# Shaping a minibinder for a gamma-butyrobetaine hydroxylase-like domain

The target is a gamma-butyrobetaine hydroxylase-like N-terminal domain-containing protein from Chloroflexota, possibly shown here as a single domain: MMTTGIGVNNVTIDGQNIHIEWNDGHKSEWTATSLRISCGCAQCVEEWSRRQLLDPASVPLDLKAEDYLMVGRYAVQFLWSDGHFTGIFPFDVLRDLCKCDVCKAEREDE

The starting design is a helical minibinder of 70 residues: GPSPAEIFEEVAKQALEALKENGSISAAREKFMDFLDENAKELEKYFGDEELEEIIEAWARFFKKILKKS

Predicted complex (target, then binder):
């Protein structure tokens, strides 16, 4: 199997924050609430319309990621403290969600 | 065919149901194994056998935490 080139070296959960170190040395950080709201699974987003089914206001401000697991070299899956766990974040999707200044600048130069 | 994310979303739902109905990590794990067999051709495009076994073991840890909360 051929990897896509985007990989995750490390995932760290620090209270309400999630840190990812990418295989190119880049580092991303989100609040758990931010990633939970961005969940794209069929319970959170309607497949055809892409309308958000999840009410962002229903996500607690003190939400935590209680665990994670690596789905091969493809994705990360989180167990959220609200009991949601069906969301799977492919590595390329997670990288596109990075809000750091470098990633934002790269999107603007497109 | 379904994406790997769609495949594993469905597995998670079915394994959780088995976990809740039986209170058994073994039952949930068996559901994973059945689902992997049903989807073997699609999954082999992305994962080797060793990677799939690692995923199964990681999900066992996940399910232990779910059971402790119930």
């Amino acid at each position: 199997m051929m990897t896509t080139g985007i990989g995750v070296n490390n995932v760290t959960i620090d209270g309400q924050n999630i840190h990812i170190e990418w295989n190119d040395g880049h580092k991303s950080e989100w609040t758990a609430t931010s990633l939970r709201i961005s969940c794209g699974c069929a319970q959170c987003v309607e497949e055809w319309s892409r309308r958000q089914l999840l009410d962002p206001a229903s996500v607690p401000l003190d939400l935590k990621a209680e665990d994670y697991l690596m789905v091969g070299r493809y994705a990360v899956q989180f167990l959220w403290s609200d009991g949601h766990f069906t969301g799977i974040f492919p590595f390329d999707v997670l990288r596109d969600l990075c809000k750091c200044d470098v990633c934002k600048a790269e999107r603007e130069d497109e | 065919g379904p994406s790997p994310a769609e495949i594993f979303e469905e597995v998670a739902k079915q394994a959780l149901e088995a976990l809740k109905e039986n209170g058994s990590i073994s039952a949930a794990r068996e559901k994973f194994m059945d689902f992997l067999d049903e989807n073997a051709k699609e999954l082999e495009k992305y994962f080797g056998d060793e990677e799939l076994e690692e995923i199964i073991e990681a999900w066992a840890r996940f399910f232990k935490k779910i059971l402790k909360k119930s």

The site combines target strands, which carry L69, V71, Y74, L79 and I88, with loops bearing C41 and F85. The target's acidic E66 and D67 and basic R73 add charge to this largely nonpolar surface. The binder meets it mainly with helices 1 and 3.

Every structure and outcome here is computed, and none comes from a binding experiment. Each candidate is made from the reference, the best design so far, and compared with it. Swaps always refer to binder residues.

## Helix 3 and the target's strands

Applied to the starting binder, P4D+R61H is predicted to be severely detrimental to binding. In the reference, P4 on helix 1 rests against target Y74, while R61 on helix 3 forms a salt bridge with target D67 and a hydrogen bond to the backbone of target Y68. Histidine is shorter than arginine and mostly uncharged, so it probably cannot do the same job. The candidate has no reliable docked structure, however, and either swap could be responsible.

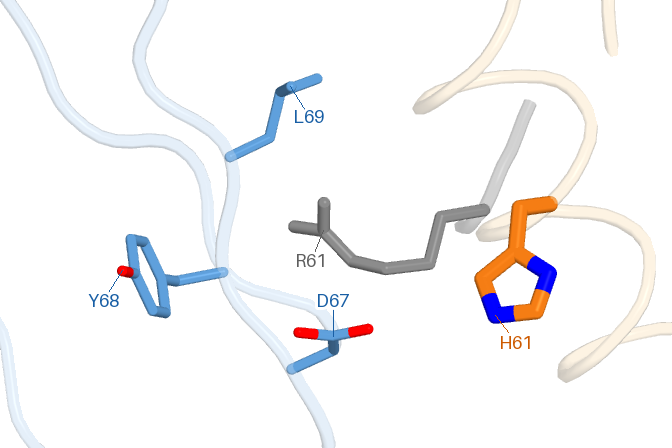
R61H beside target D67, Y68 and L69, with the old side chain in gray, the new one in orange and target residues in blue. Here and below, any dashes link polar atoms that lie close in one sampled model; a bond that most other predictions lack is treated as absent in the text.

Think of L16Y+E51D+W59L as a predicted downgrade to binding. Binder L16 normally lies against target F85, E51 pairs with target R73, and W59 covers target L69 and Q77, hydrogen bonding to the latter. A leucine side chain cannot supply that bond, and aspartate has less reach than glutamate. These are only possible causes, since the new complex cannot be modelled with confidence.

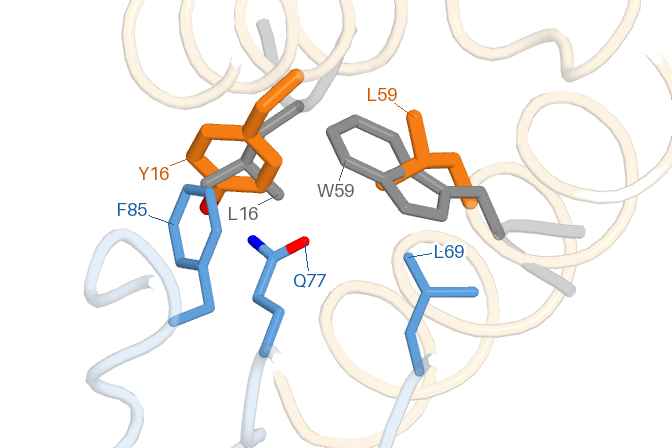
W59L and L16Y with target L69, Q77 and F85.

Candidate E51Q+R61K has lower predicted affinity than the reference. Both swaps look conservative, but glutamine removes the charge facing target R73, and lysine lacks the branched head with which arginine engages target D67 and the Y68 backbone together. The candidate's placement is uncertain, so weakened polar pairing remains an inference.

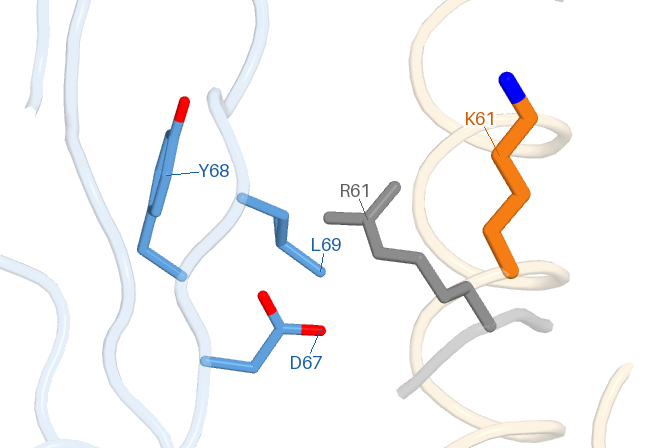
R61K near target D67, Y68 and L69.

Applied to this binder, E51Y+I55F+R61G is predicted to harm binding. It removes the binder's charged partners for target R73 and D67, and puts a larger ring where I55 fits against target V71 and G72. Lost salt bridges or crowding could contribute, but there is no trustworthy pose to tell them apart.

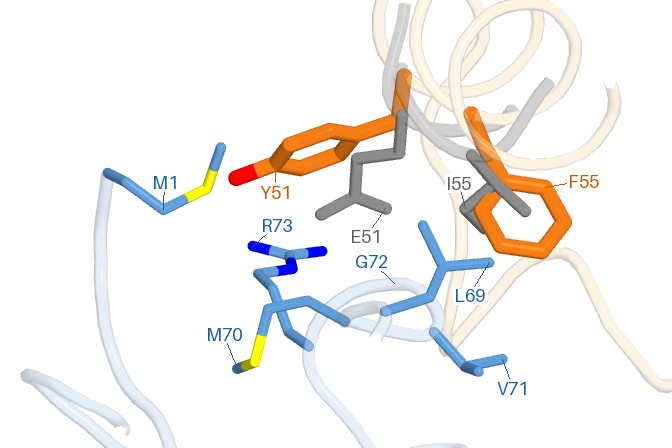
I55F and E51Y beside target V71, G72 and R73.

Think of E50D+K69R as roughly neutral for predicted binding. Binder position 50 has no lasting contact with the target in either form. R69 keeps the salt bridge that lysine makes with target E66 and adds a hydrogen bond to the backbone of target S81. An extra bond need not pay, perhaps because it replaces bonds to water.

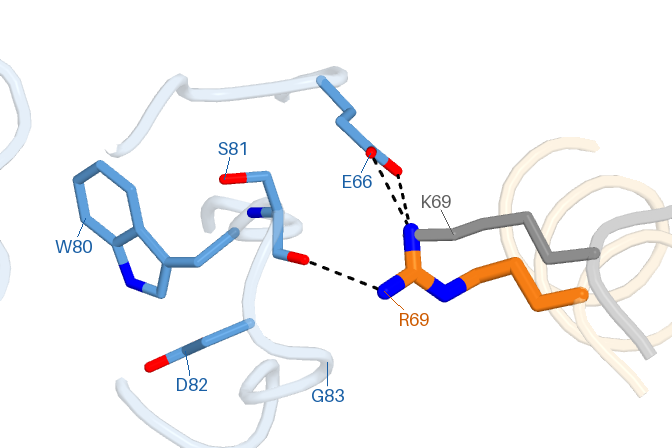
K69R with target E66, S81 and neighbouring residues.

Candidate K13S+F47I has a predicted affinity similar to that of the reference. Binder position 13 only grazes target Q43 and T86, before and after. In a binder loop, F47 lies against target V71, G72 and Y74, which isoleucine merely brushes. Gains and losses elsewhere may cancel: for example, binder I55 reaches target L69 as binder W59 and F62 leave it.

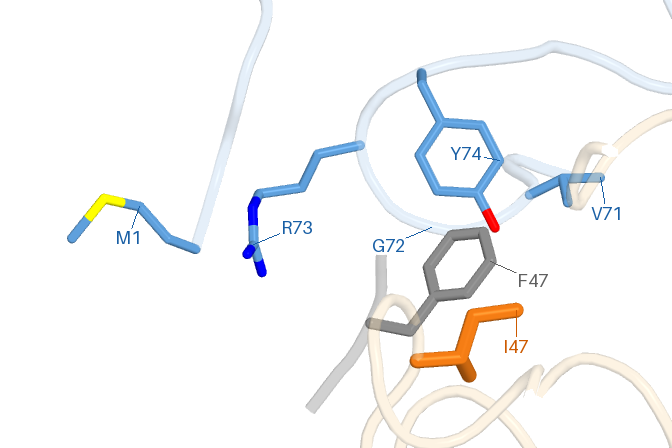
F47I beside target V71, G72 and Y74.

Applied to this binder, E51Y+W59E is predicted to weaken binding. Tyrosine cannot keep the salt bridge to target R73, and glutamate puts a charge where tryptophan covers the nonpolar target L69. Both changes could be costly, although no dependable complex emerges to show how. The starting design remains the reference.

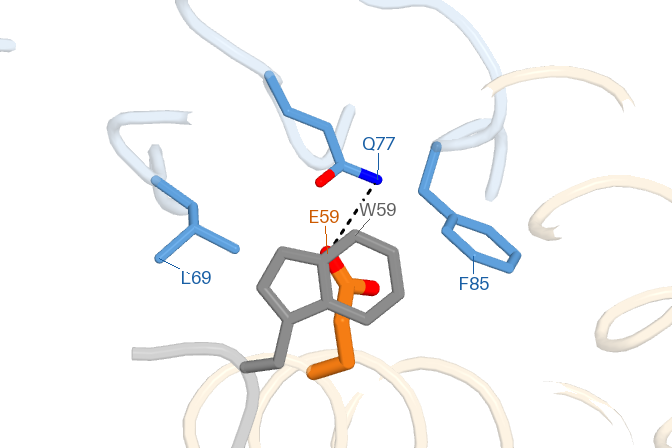
W59E near target L69, Q77 and F85.

## Helix 1 and the loops at target F85 and C41

Think of L16W+A58G as a predicted upgrade to binding. Like leucine, W16 sits against target F85, but offers it a broad aromatic face. Binder position 58 only skims target L69 in either form, and binder W59 loses its packing there. Better ring packing is plausible, though the contacts show no clear gain and neither swap is tested alone. Both enter the reference.

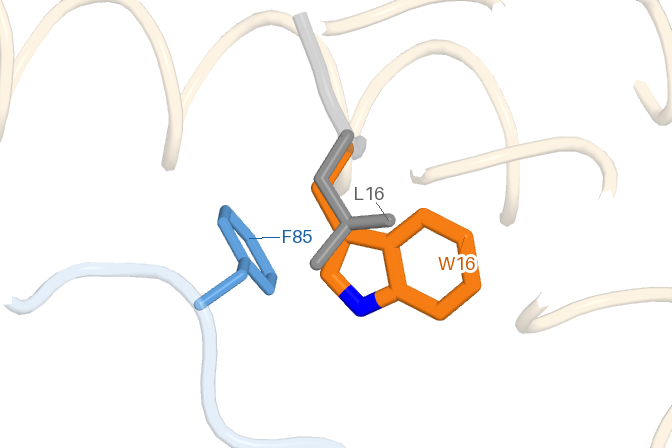
L16W beside target F85.

Candidate E6R+E10R has higher predicted affinity than this new reference. Binder E6 sits close to target E47, a like charge. Arginine removes that repulsion, hydrogen bonds to the backbone of target G40 and leans on target C41, while binder A5 gains a backbone hydrogen bond to target Y74. Position 6 offers the more visible explanation, but R10, which makes no steady contact, could act through overall charge. Both swaps are carried forward.

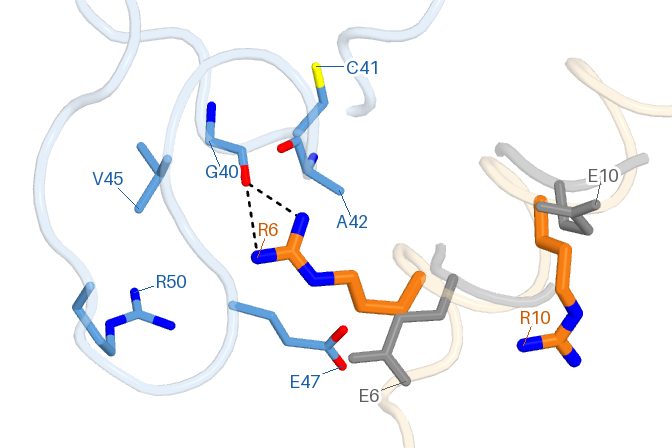
E6R and E10R with target G40, C41, E47 and R50.

Applied to the updated binder, R6M+F8H is predicted to be highly detrimental to binding. Methionine gives up arginine's hold on target G40 and C41 and only brushes target E47. H8 still meets target V71 and I88, but its polar ring probably suits them less well than phenylalanine does. Binder A5 also loses its packing against target Y74 and I88.

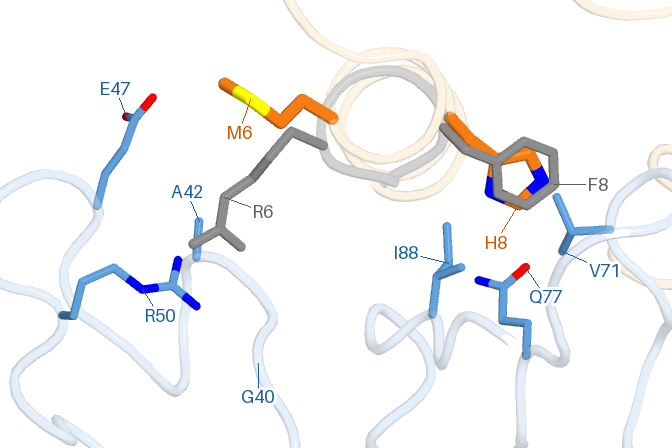
F8H and R6M with target G40, E47, V71 and I88.

Think of E9D+K65H as a large downgrade to predicted binding. The shorter D9 retains contact with target C41 and A42, including the hydrogen bond to the A42 backbone, but misses target T86. H65 stays beside target E66 and L79 while losing lysine's salt bridge to target D67. Binder R6 and K13 also slip from target C41 and T86, respectively, suggesting that helix 1 sits less snugly.

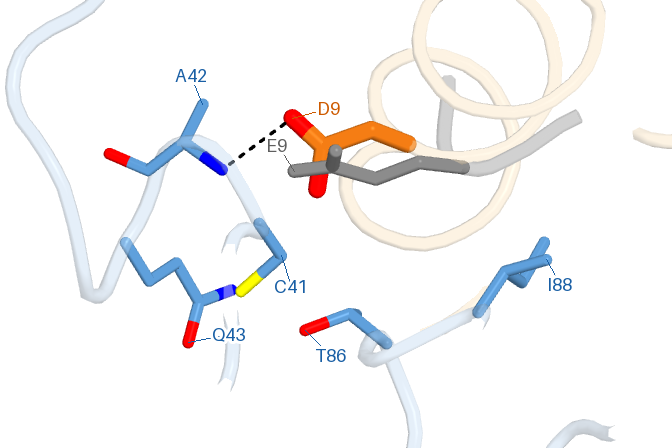
E9D beside target C41, A42 and T86.

Candidate R6Q+F63R has much lower predicted affinity than the reference. Glutamine, like methionine, fails to keep the contacts with target G40 and C41. On helix 3, F63 rests against target F85, whereas R63 finds no stable partner on the target. Binder E9 and K13 lose target T86 as well, so the cost may be shared between the helices.

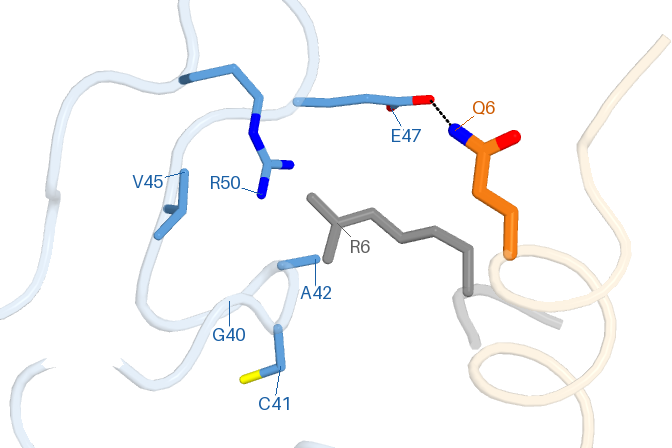
R6Q near target G40, C41 and E47.

Applied to this binder, R6F+K13Y+G58Y is predicted to damage binding severely. Phenylalanine cannot make arginine's hydrogen bond to target G40, Y13 replaces a lysine lying against target T86, and Y58 adds bulk where glycine skims target L69. Crowding is possible, but the binder cannot be placed reliably enough to check.

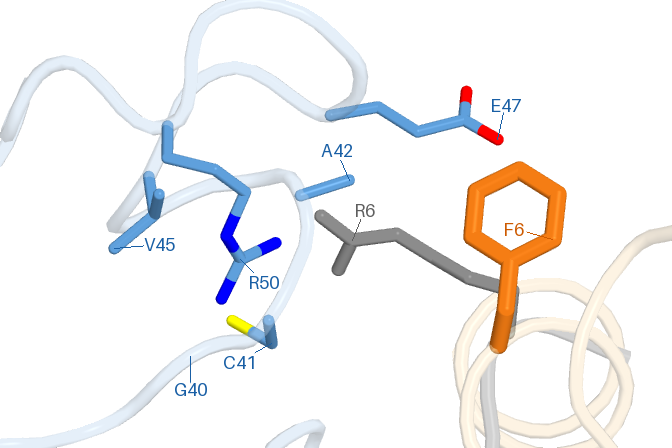
R6F near target G40, C41 and E47.

Think of K13Y+I55M as another steep downgrade in predicted binding. Locally, little looks amiss: Y13 keeps target T86 and adds target Q43, M55 keeps target V71, and binder W59 regains target L69. Along helix 1, however, A5 loses its backbone bond to target Y74, R6 leaves target C41, and E9 leaves target T86. These indirect losses may outweigh the new packing.

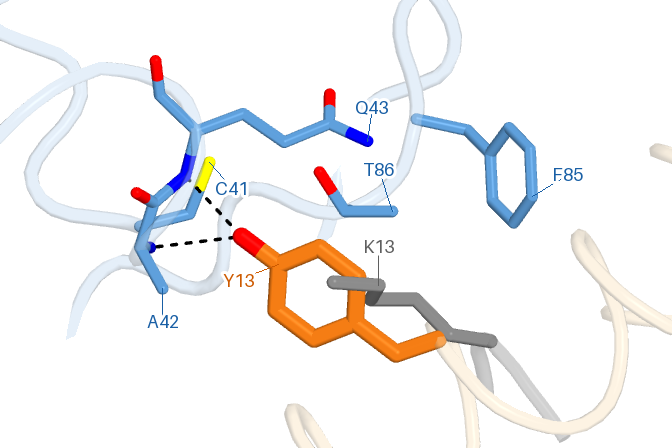
K13Y beside target Q43, F85 and T86.

## The surfaces around target Y74 and L79

Candidate A5F+K65I+I66L has higher predicted affinity than the reference. Binder A5 reaches target Y74 and I88, and phenylalanine extends that coverage to target V71, A75 and P90, a nonpolar patch suited to a ring. Position 5 loses its backbone bond to target Y74, but Y46 on binder helix 2 gains such a bond and also meets target M2.

On helix 3, I65 keeps target L79 while giving up lysine's polar contacts with target E66 and D67, and L66 adds target G83 to the existing L79 and F85 contacts. Broader nonpolar packing seems to outweigh the losses, which include binder P4 on target Y74 and binder R6 on target C41. All three swaps are carried forward, with their individual contributions unknown.

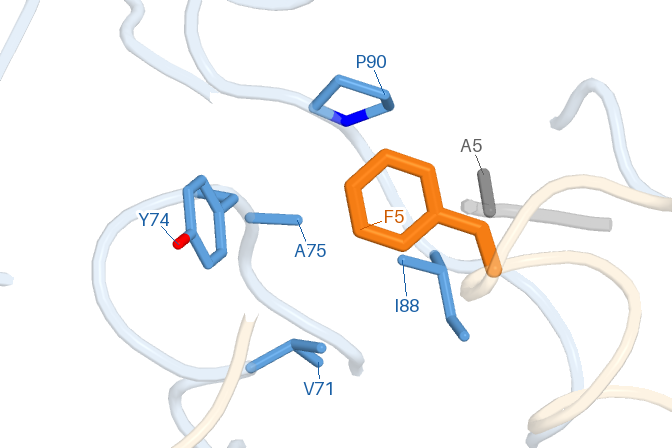
A5F among target V71, Y74, A75, I88 and P90.

Applied to this reference, F5L+W16F is predicted to be detrimental to binding. L5 keeps target V71, A75 and P90 and picks up target M2, but loses target Y74 and I88. F16 still meets target F85, with a smaller ring. Binder E51 gains a salt bridge to target R73, while binder R6 loses its bond to target G40. Smaller side chains may cover these surfaces less fully, and neither swap is kept.

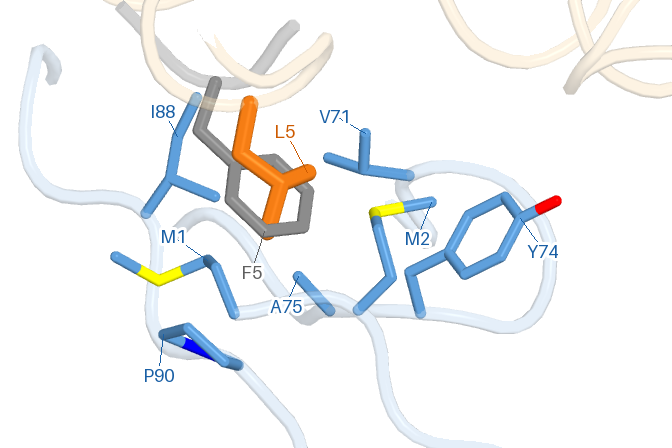
F5L with target M2, V71, Y74, A75, I88 and P90.

## The whole interface

The best design overall carries A5F+E6R+E10R+L16W+A58G+K65I+I66L and is predicted to bind far better than the start: GPSPFRIFERVAKQAWEALKENGSISAAREKFMDFLDENAKELEKYFGDEELEEIIEGWARFFKILLKKS

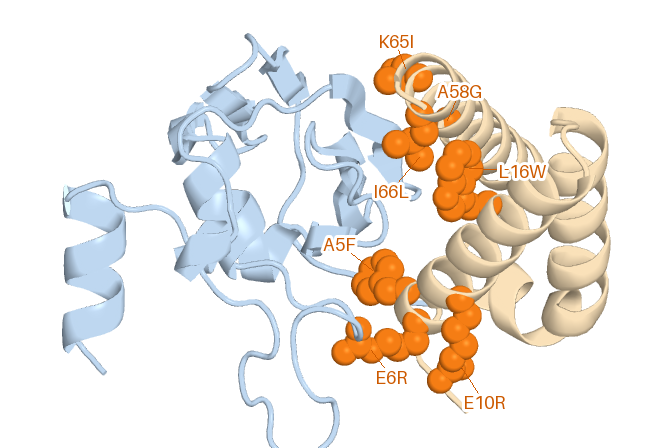
The final complex, with the target in pale blue, the binder in pale orange and side chains that differ from the start as orange spheres.

The predictions favor broad nonpolar coverage of this target, although every preference is inferred from swaps made in groups. On the binder, that means phenylalanine at 5 for the patch around target Y74 and I88, with F8, F47 and I55 against target V71. It also means tryptophan at 16 and F63 against target F85, aliphatic residues at 65 and 66 against target L79, and the unvaried F62 spanning target L69 to F85.

Around that packing, they favor binder R6 and E9 bonding to the backbone of the target's G40 to A42 loop, W59 bonding to target Q77, and R61 pairing with target D67. Lysine or arginine serves at binder position 69, opposite target E66, and position 47 appears to tolerate isoleucine. Binder E51 is prudent to keep, though its salt bridge is absent from the best design.

The predictions disfavor an acidic binder residue near target E47, polar or charged replacements for the rings at binder positions 8, 59 and 63, and shorter side chains at 6, 9 and 61. They also caution against extra bulk that gains a local contact while loosening helix 1 elsewhere.